The target was a TfoX N-terminal domain-containing protein from unclassified Rhodospirillales.

Target sequence: MVSIFGTKDKKPPPSAPVPLNWARNKNGKFNKFVTLDVARAGIAGGGIFVLWHSGAKPRWVMVGASADLAKDIRKLLDDEELLEYNVHGGLFVSWAPVRPEYHAGVIKYLRESMKPLIDRGPPSPEDVDPIPVTAPGGAGRPNE

Starting binder sequence: SEQLERDIQEAKDLIDMIEQAEVLMRMAEDAGETESPDYLALKVEKKQLEARLAEVLARVAAQ

This is the structural model for those sequences.
């Protein structure tokens, strides 16, 4: 089995999506984007971030890879195009630690599966295999 | 009492978490992905949250 956080072996496609540790706050809830306190949210290192909006017809809004999640998420708080989606019942954010060598494969997969409303950055390289991963959701982590 | 206030806050948090799970489930349903591991995990989480909420509300009602 190929581990995104561990040793890299051959590149067979995994038979099931790799679970990612999508961030929640201390109360087990996903963070509202416009009130996120980046300095207190425990964001460290690189990985993948996603945003979605709520409301009657919720959609994925943005997904991205980052070498410095705190820095990039902080910049997005000033992004007017992104912030406009908050009118649809609220804009929510999560992130997951992912080693840099897997960013391209994970983003290739997530762009295809999520089809985010804001699709920025260069197209994924054709020679990169997508790495199936879990999306935000599922059971929360135990407090301890 | 402080215990009642903690139970009321826990109920509010559980309601929010259930709503967040429902939003994510709706996104999967609209995409036709109701057999995915993500969707099945959301269903399990929602059931667990609903059971916990029922426990908390029973304690509040007994006050």

The structures here were modeled rather than measured, so every effect on binding is a prediction.

The first variant carried D13I. Asp13, on the binder's first helix, rested against the target's Asn27 and formed a salt bridge with its Lys29. Predicted binding fell, and the starting design remained the parent. Isoleucine still touched Asn27 but had no polar group to offer the lysine, which probably explains the drop. The binder's Arg26 also lost a hydrogen bond to the target's Gly55 backbone.

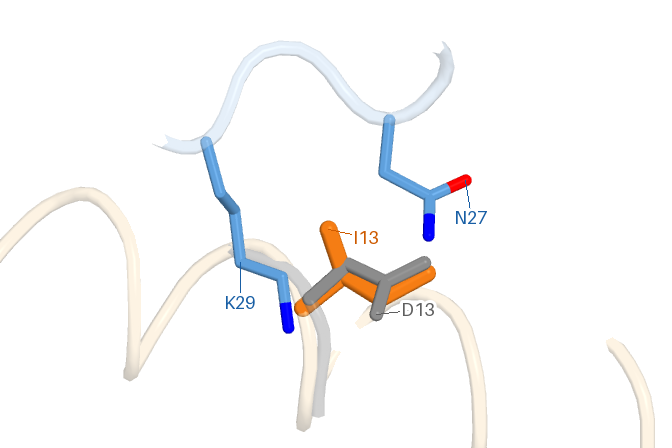
D13I beside the target's Asn27 and Lys29, with the old side chain in gray, the new one in orange and target residues in blue. The close-ups each come from a single predicted structure, whose polar contacts are dashed; only those that persist from model to model count as bonds in the text.

M27R changed a first-helix methionine that lay against the target's Trp52, Pro58, Arg59 and Trp60. Relative to the parent, computed binding deteriorated sharply. The variant had no reliable placement on the target. Most likely, a positive charge was unwelcome on this largely hydrophobic patch, particularly next to the target's own arginine.

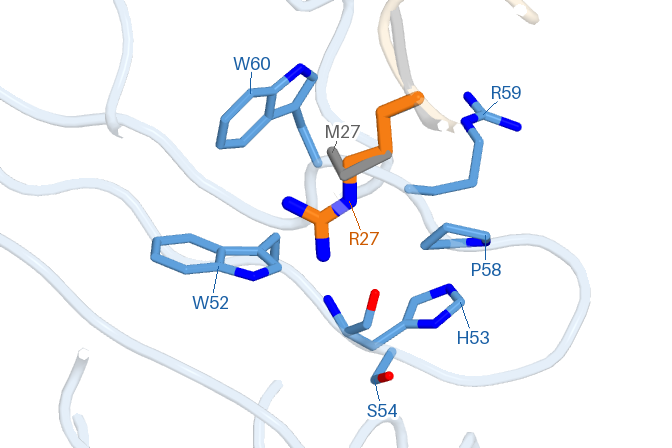
M27R laid onto the parent's pose, near the target's Trp52, Pro58, Arg59 and Trp60.

E45I and Q48Y came together on the binder's second helix, where Glu45 formed a salt bridge with the target's Arg24 and Gln48 made no lasting contact. The pair lowered predicted affinity greatly, leaving no convincing complex. Isoleucine cannot pair with an arginine's charge, a plausible cause, though the tyrosine may have contributed.

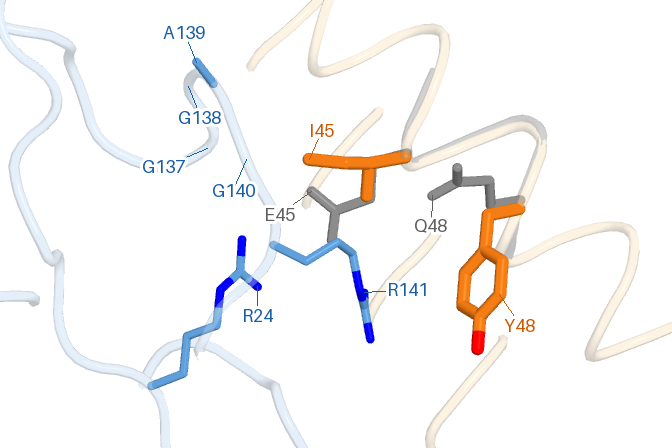
E45I and Q48Y with the target's Arg24 and the loop from Gly137 to Arg141.

Another variant combined M27A, at the methionine on the tryptophan patch, with L42Q, at a second-helix leucine touching the target's Gly137. Its modeled grip was far looser than the parent's, and its position was uncertain. Alanine would leave much of the patch uncovered, and glutamine would put a polar group where a hydrophobic one had fitted. Either could have been responsible.

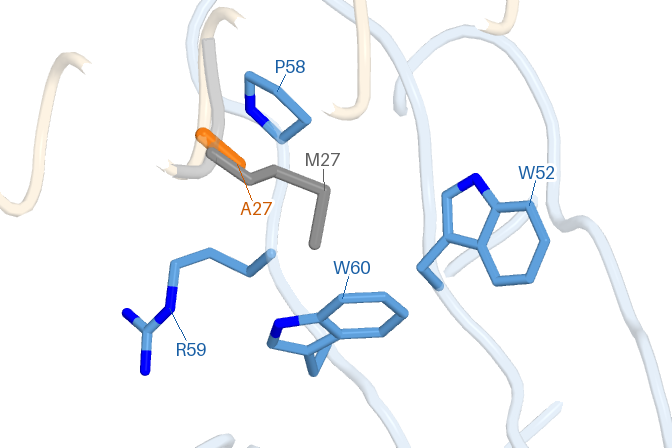
M27A laid onto the parent's pose, facing the target's Trp52, Pro58, Arg59 and Trp60.

V23A trimmed a first-helix valine that sat against the target's Ser54 and Pro58. The resulting complex was predicted to be much looser. Alanine kept the contact with Pro58 but no longer reached Ser54. So large an effect from so small a change suggested that the valine filled its space closely.

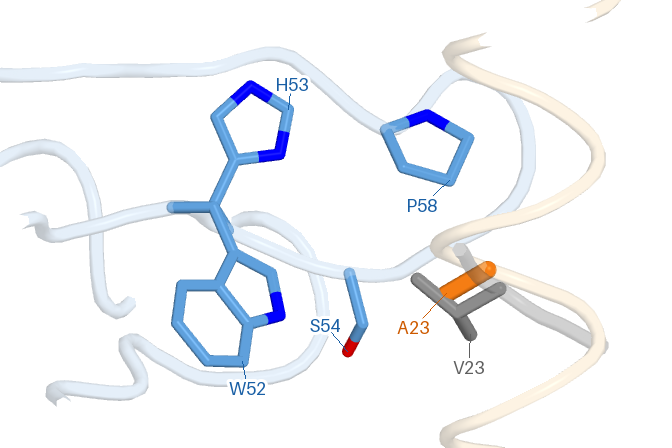
V23A beside the target's Trp52, His53, Ser54 and Pro58.

V23L enlarged that same valine, while E45A removed the binder's salt bridge to the target's Arg24. On this prediction, the two would make binding much weaker. No dependable arrangement emerged. Leucine may have crowded the target's Ser54 and Pro58, but the missing charge pair was an equally reasonable explanation.

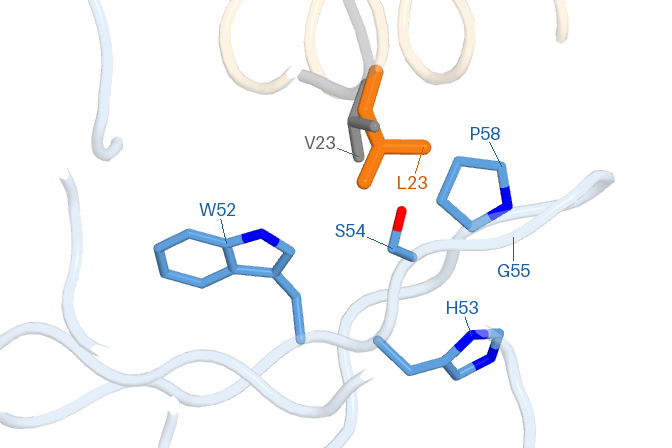
V23L laid onto the parent's pose, near the target's Ser54, Gly55 and Pro58.

D13G took away the aspartate that met the target's Asn27 and Lys29, and D30E lengthened a first-helix residue with no regular partner. Modeled binding after these mutations was greatly reduced. Neither new residue held on to the target. Glycine gave up both of the aspartate's contacts and tends to destabilize helices, making it the likelier culprit, although it was not tested alone.

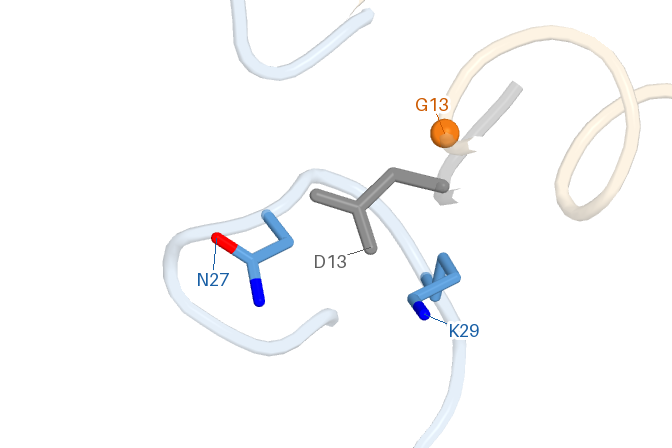
D13G next to the target's Asn27 and Lys29.

D16Y replaced a first-helix aspartate that lay against the target's Lys29 and formed its own salt bridge to it. With it came L42Q, at the leucine on the target's Gly137. Predicted binding deteriorated steeply, and the binder had no clear position. Tyrosine would trade a charge pair for bulk, but L42Q had now appeared in two poor variants, so the blame could not be assigned.

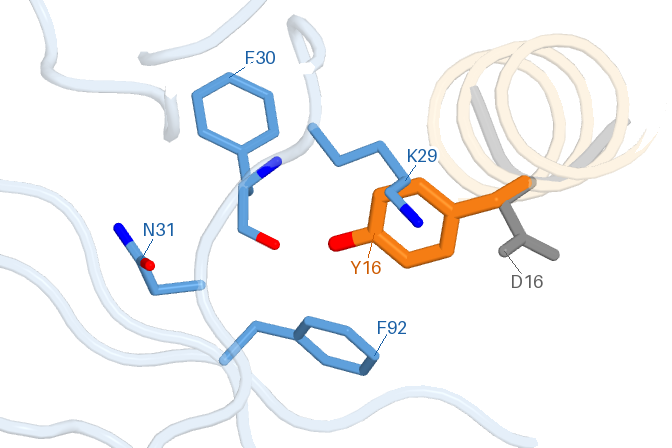
D16Y laid onto the parent's pose, near the target's Lys29, Phe30, Asn31 and Phe92.

D16P and E45L changed the binder's acidic partners for the target's Lys29 and Arg24, respectively. Together they cut computed affinity severely, with no trustworthy model of the complex. A salt bridge was removed from each helix, and proline, which cannot donate a backbone hydrogen bond, may also have distorted the first one.

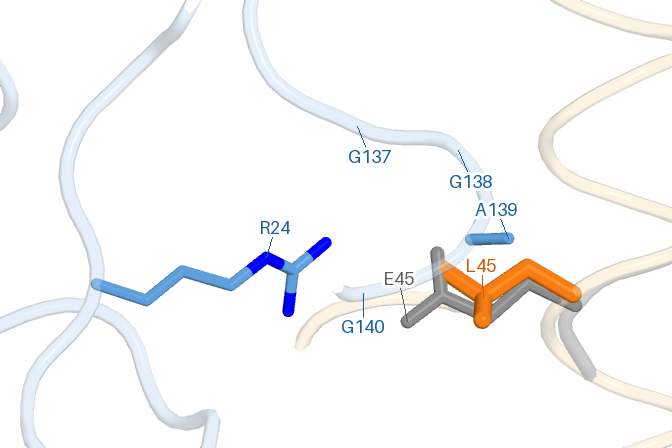
E45L laid onto the parent's pose, beside the target's Arg24, Gly137 and Gly138.

D38Q altered a second-helix aspartate that touched the target's Thr134 and Ala135 and hydrogen-bonded to the Ala135 backbone. This variant's predicted grip was tighter than before, and it became the parent. Glutamine stayed against Ala135 and bonded to the backbone of the target's Pro136. Its longer, neutral amide can donate hydrogen bonds as well as accept them, which probably suited the loop's exposed backbone. The bond from the binder's Arg26 to the target's Gly55 disappeared here too, so it seemed dispensable.

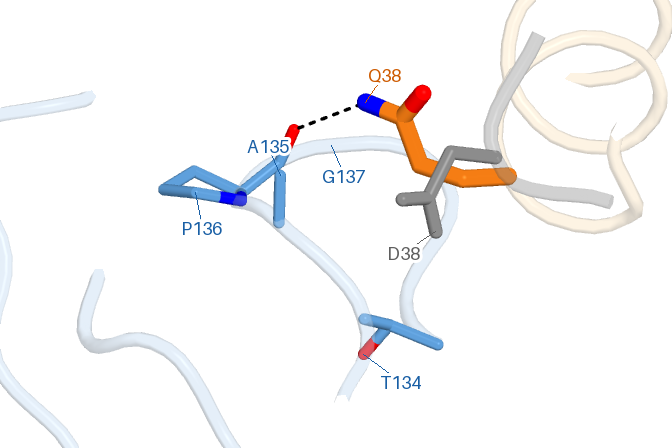
D38Q along the target's Thr134, Ala135, Pro136 and Gly137.

M27Y and E45W introduced an aromatic side chain on each helix. The binder's Met27 covered the tryptophan patch, while its Glu45 paired with the target's Arg24 and, in this parent, also bonded to the Gly138 backbone. The complex was expected to be far looser than the parent's, and it could not be modeled with confidence. The rings may have been too bulky, and once again a steep loss accompanied removal of the glutamate.

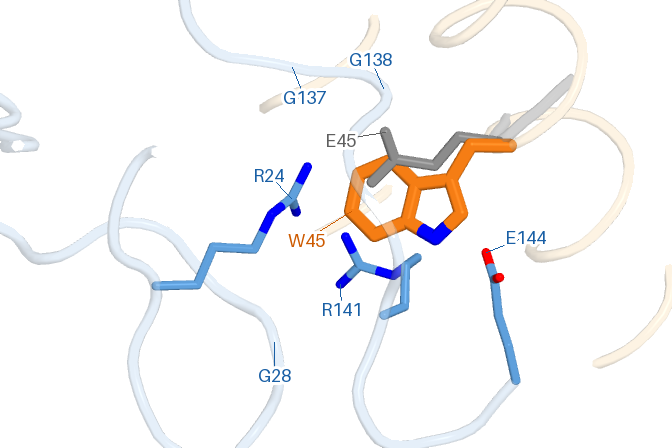
E45W laid onto the parent's pose, near the target's Arg24, Gly137, Gly138 and Arg141.

D13N neutralized the aspartate paired with the target's Lys29, and P37Y replaced a second-helix proline that had no consistent contact in this parent. The prediction was for stronger binding, and both mutations were carried forward. Asparagine lay against Lys29 and hydrogen-bonded to it and to the target's Asn27 backbone, while tyrosine reached the target's Pro17. Set beside the isoleucine and glycine variants, this suggested that position 13 needed hydrogen bonding more than charge, though the gain belonged to the pair.

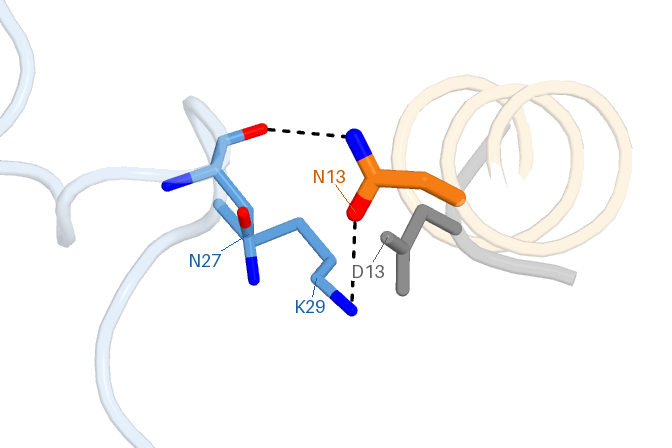
D13N with the target's Asn27 and Lys29.

M27L and L42V swapped one hydrophobic side chain for another at the residues facing the target's tryptophan patch and Gly137. Predicted binding was about unchanged, and the parent was kept. Leucine reproduced the methionine's contacts, and valine still touched Gly137. Both sites apparently tolerated some change of shape among aliphatic residues.

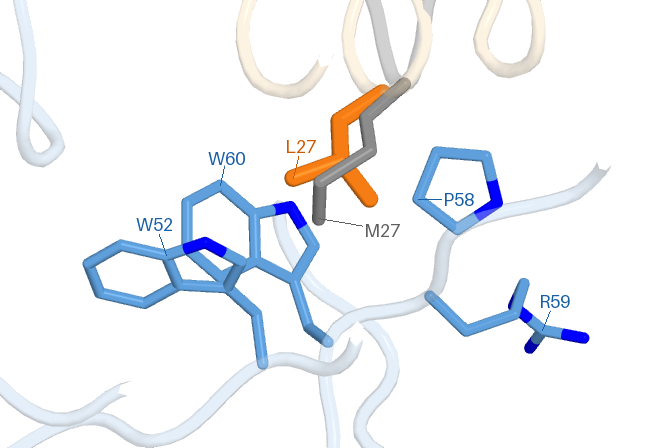
M27L against the target's Trp52, Pro58, Arg59 and Trp60.

M27I changed the methionine on that patch again, this time with A28Y at the neighboring alanine, which had no stable contact. Computed binding improved over the parent, and this variant took its place. Isoleucine touched the target's Pro58, Arg59 and Trp60 but not Trp52, and tyrosine settled against Trp60. The added aromatic contact may have outweighed small losses elsewhere: the binder's Asn13 no longer lay against Lys29, and its Gln38 gave up the bond to Pro136. Neither mutation was tested singly.

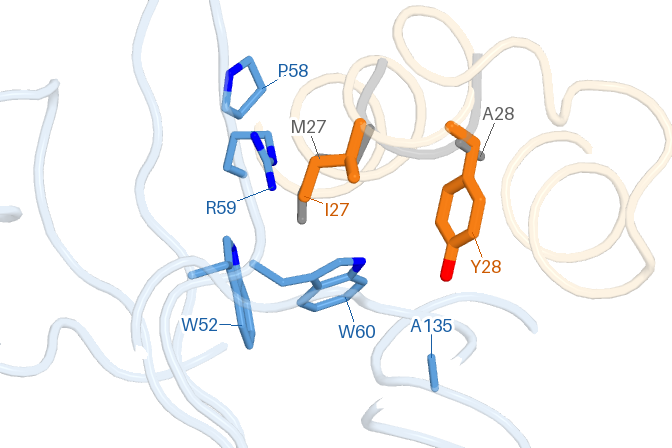
M27I and A28Y near the target's Trp52, Pro58, Arg59 and Trp60.

Y28I replaced the tyrosine on the target's Trp60. Alongside it, Q38Y replaced the glutamine that touched the target's Ala135 and now bonded to the backbones of Ala135 and Gly137. These mutations lowered predicted affinity and were dropped. The binder's Ile28 made no lasting contact, although its Ile27 reached Trp52. The new Tyr38 lay on Ala135 and Pro136 and bonded to the Pro136 backbone. Those gains probably did not make up for losing the ring on Trp60 and the glutamine's hydrogen bonds.

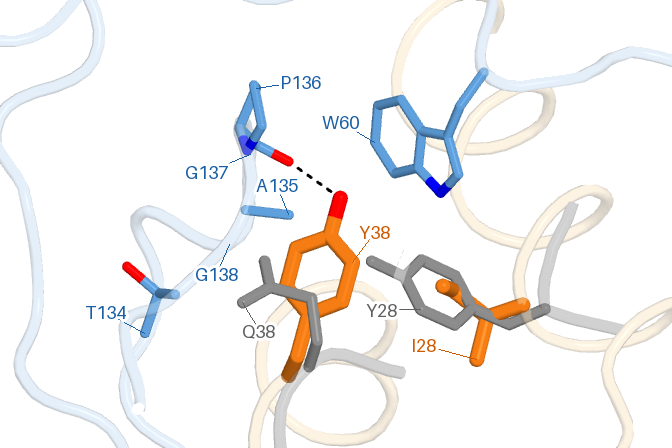
Q38Y and Y28I with the target's Trp60 and the loop from Thr134 to Gly138.

Y37P restored the original proline in place of the tyrosine touching the target's Pro17. The modeled grip was about as tight as before, so the parent kept its tyrosine. Proline lost the Pro17 contact, which therefore seemed to be worth little. That hinted that D13N had supplied most of the earlier pair's gain.

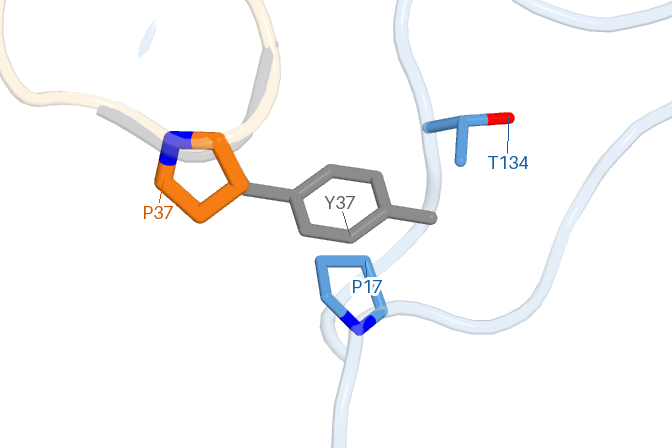
Y37P near the target's Pro17 and Thr134.

M17R changed a first-helix methionine resting on the target's Gly28 and Lys29. The predicted complex was essentially no different in strength, and the mutation was not adopted. Arginine kept both contacts and added a hydrogen bond to the Gly28 backbone, but it brought a positive charge close to the target's Arg24. The benefit and the repulsion may have canceled.

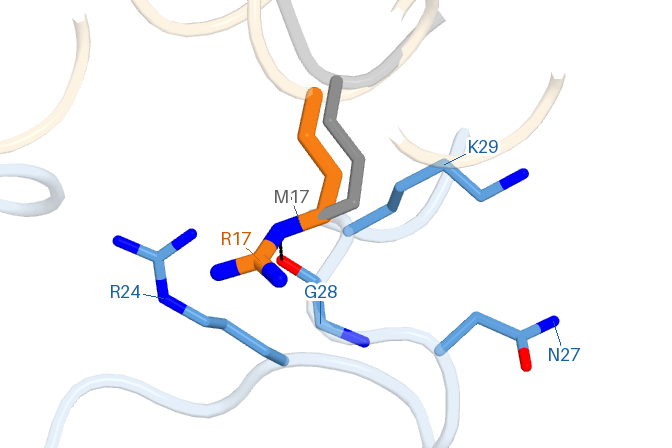
M17R among the target's Arg24, Asn27, Gly28 and Lys29.

I27L and Y37L put leucines in place of the isoleucine on the target's Pro58, Arg59 and Trp60 and the tyrosine on its Pro17. On this prediction, binding would be much weaker, and the parent stayed. Leu27 kept the isoleucine's contacts and added Trp52, while Leu37 found no steady partner. Elsewhere, the binder's Tyr28 came off Trp60 and its Leu42 lost touch with Gly138. Leucine at 27 may have fitted poorly beside Tyr28, but both positions had tolerated similar changes before, and the contacts did not fully explain so large a drop.

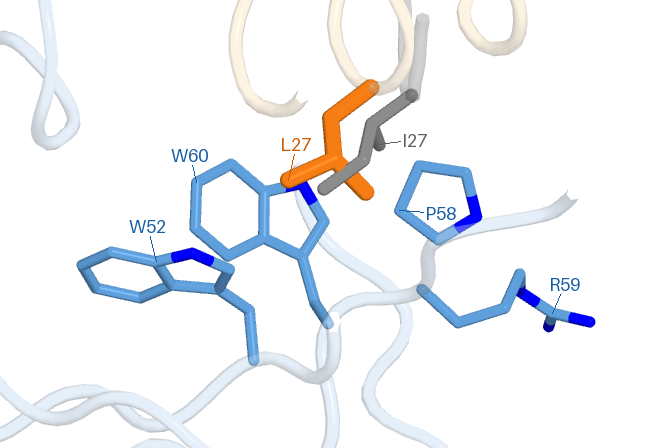
I27L facing the target's Trp52, Pro58, Arg59 and Trp60.

The best design overall carried D13N, M27I, A28Y, P37Y and D38Q. It had a confidently modeled interface and was predicted to bind far better than the starting binder.

Final binder sequence: SEQLERDIQEAKNLIDMIEQAEVLMRIYEDAGETESYQYLALKVEKKQLEARLAEVLARVAAQ

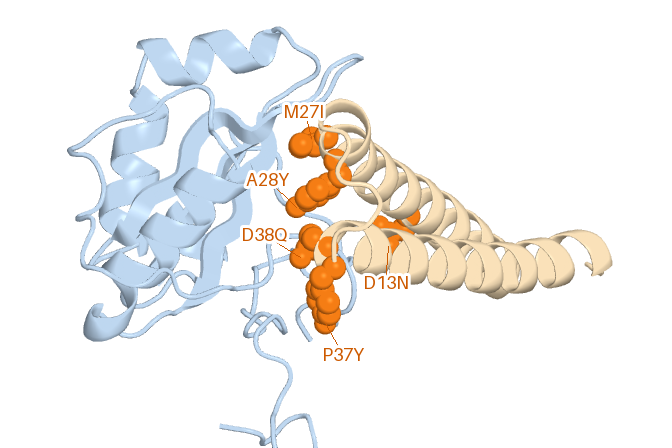
The final complex, with the target in pale blue, the binder in pale orange and the side chains that differ from the start as orange spheres.

The predictions favored a first helix that covered the target's Trp52, Pro58 and Trp60 with closely fitting hydrophobic side chains. That meant valine at binder position 23, an aliphatic residue at 27 and, most successfully, isoleucine there with tyrosine at 28. The binder's Leu24 and Gln20, never mutated, extended the interface to the target's Phe30. Around the target's Asn27 and Lys29, the favored residues were polar: asparagine at 13 and aspartate at 16. On the second helix, the models preferred glutamine at 38 for the target's loop backbone, leucine or valine at 42, and glutamate at 45 opposite the target's Arg24. Position 17 accepted arginine, and position 37 took either tyrosine or proline.

The clearest things to avoid were arginine at 27, alanine at 23 and isoleucine at 13, each of which weakened predicted binding on its own. Every variant that replaced Asp16, Glu45 or, with glutamine, Leu42 also fared much worse, though always alongside a second mutation.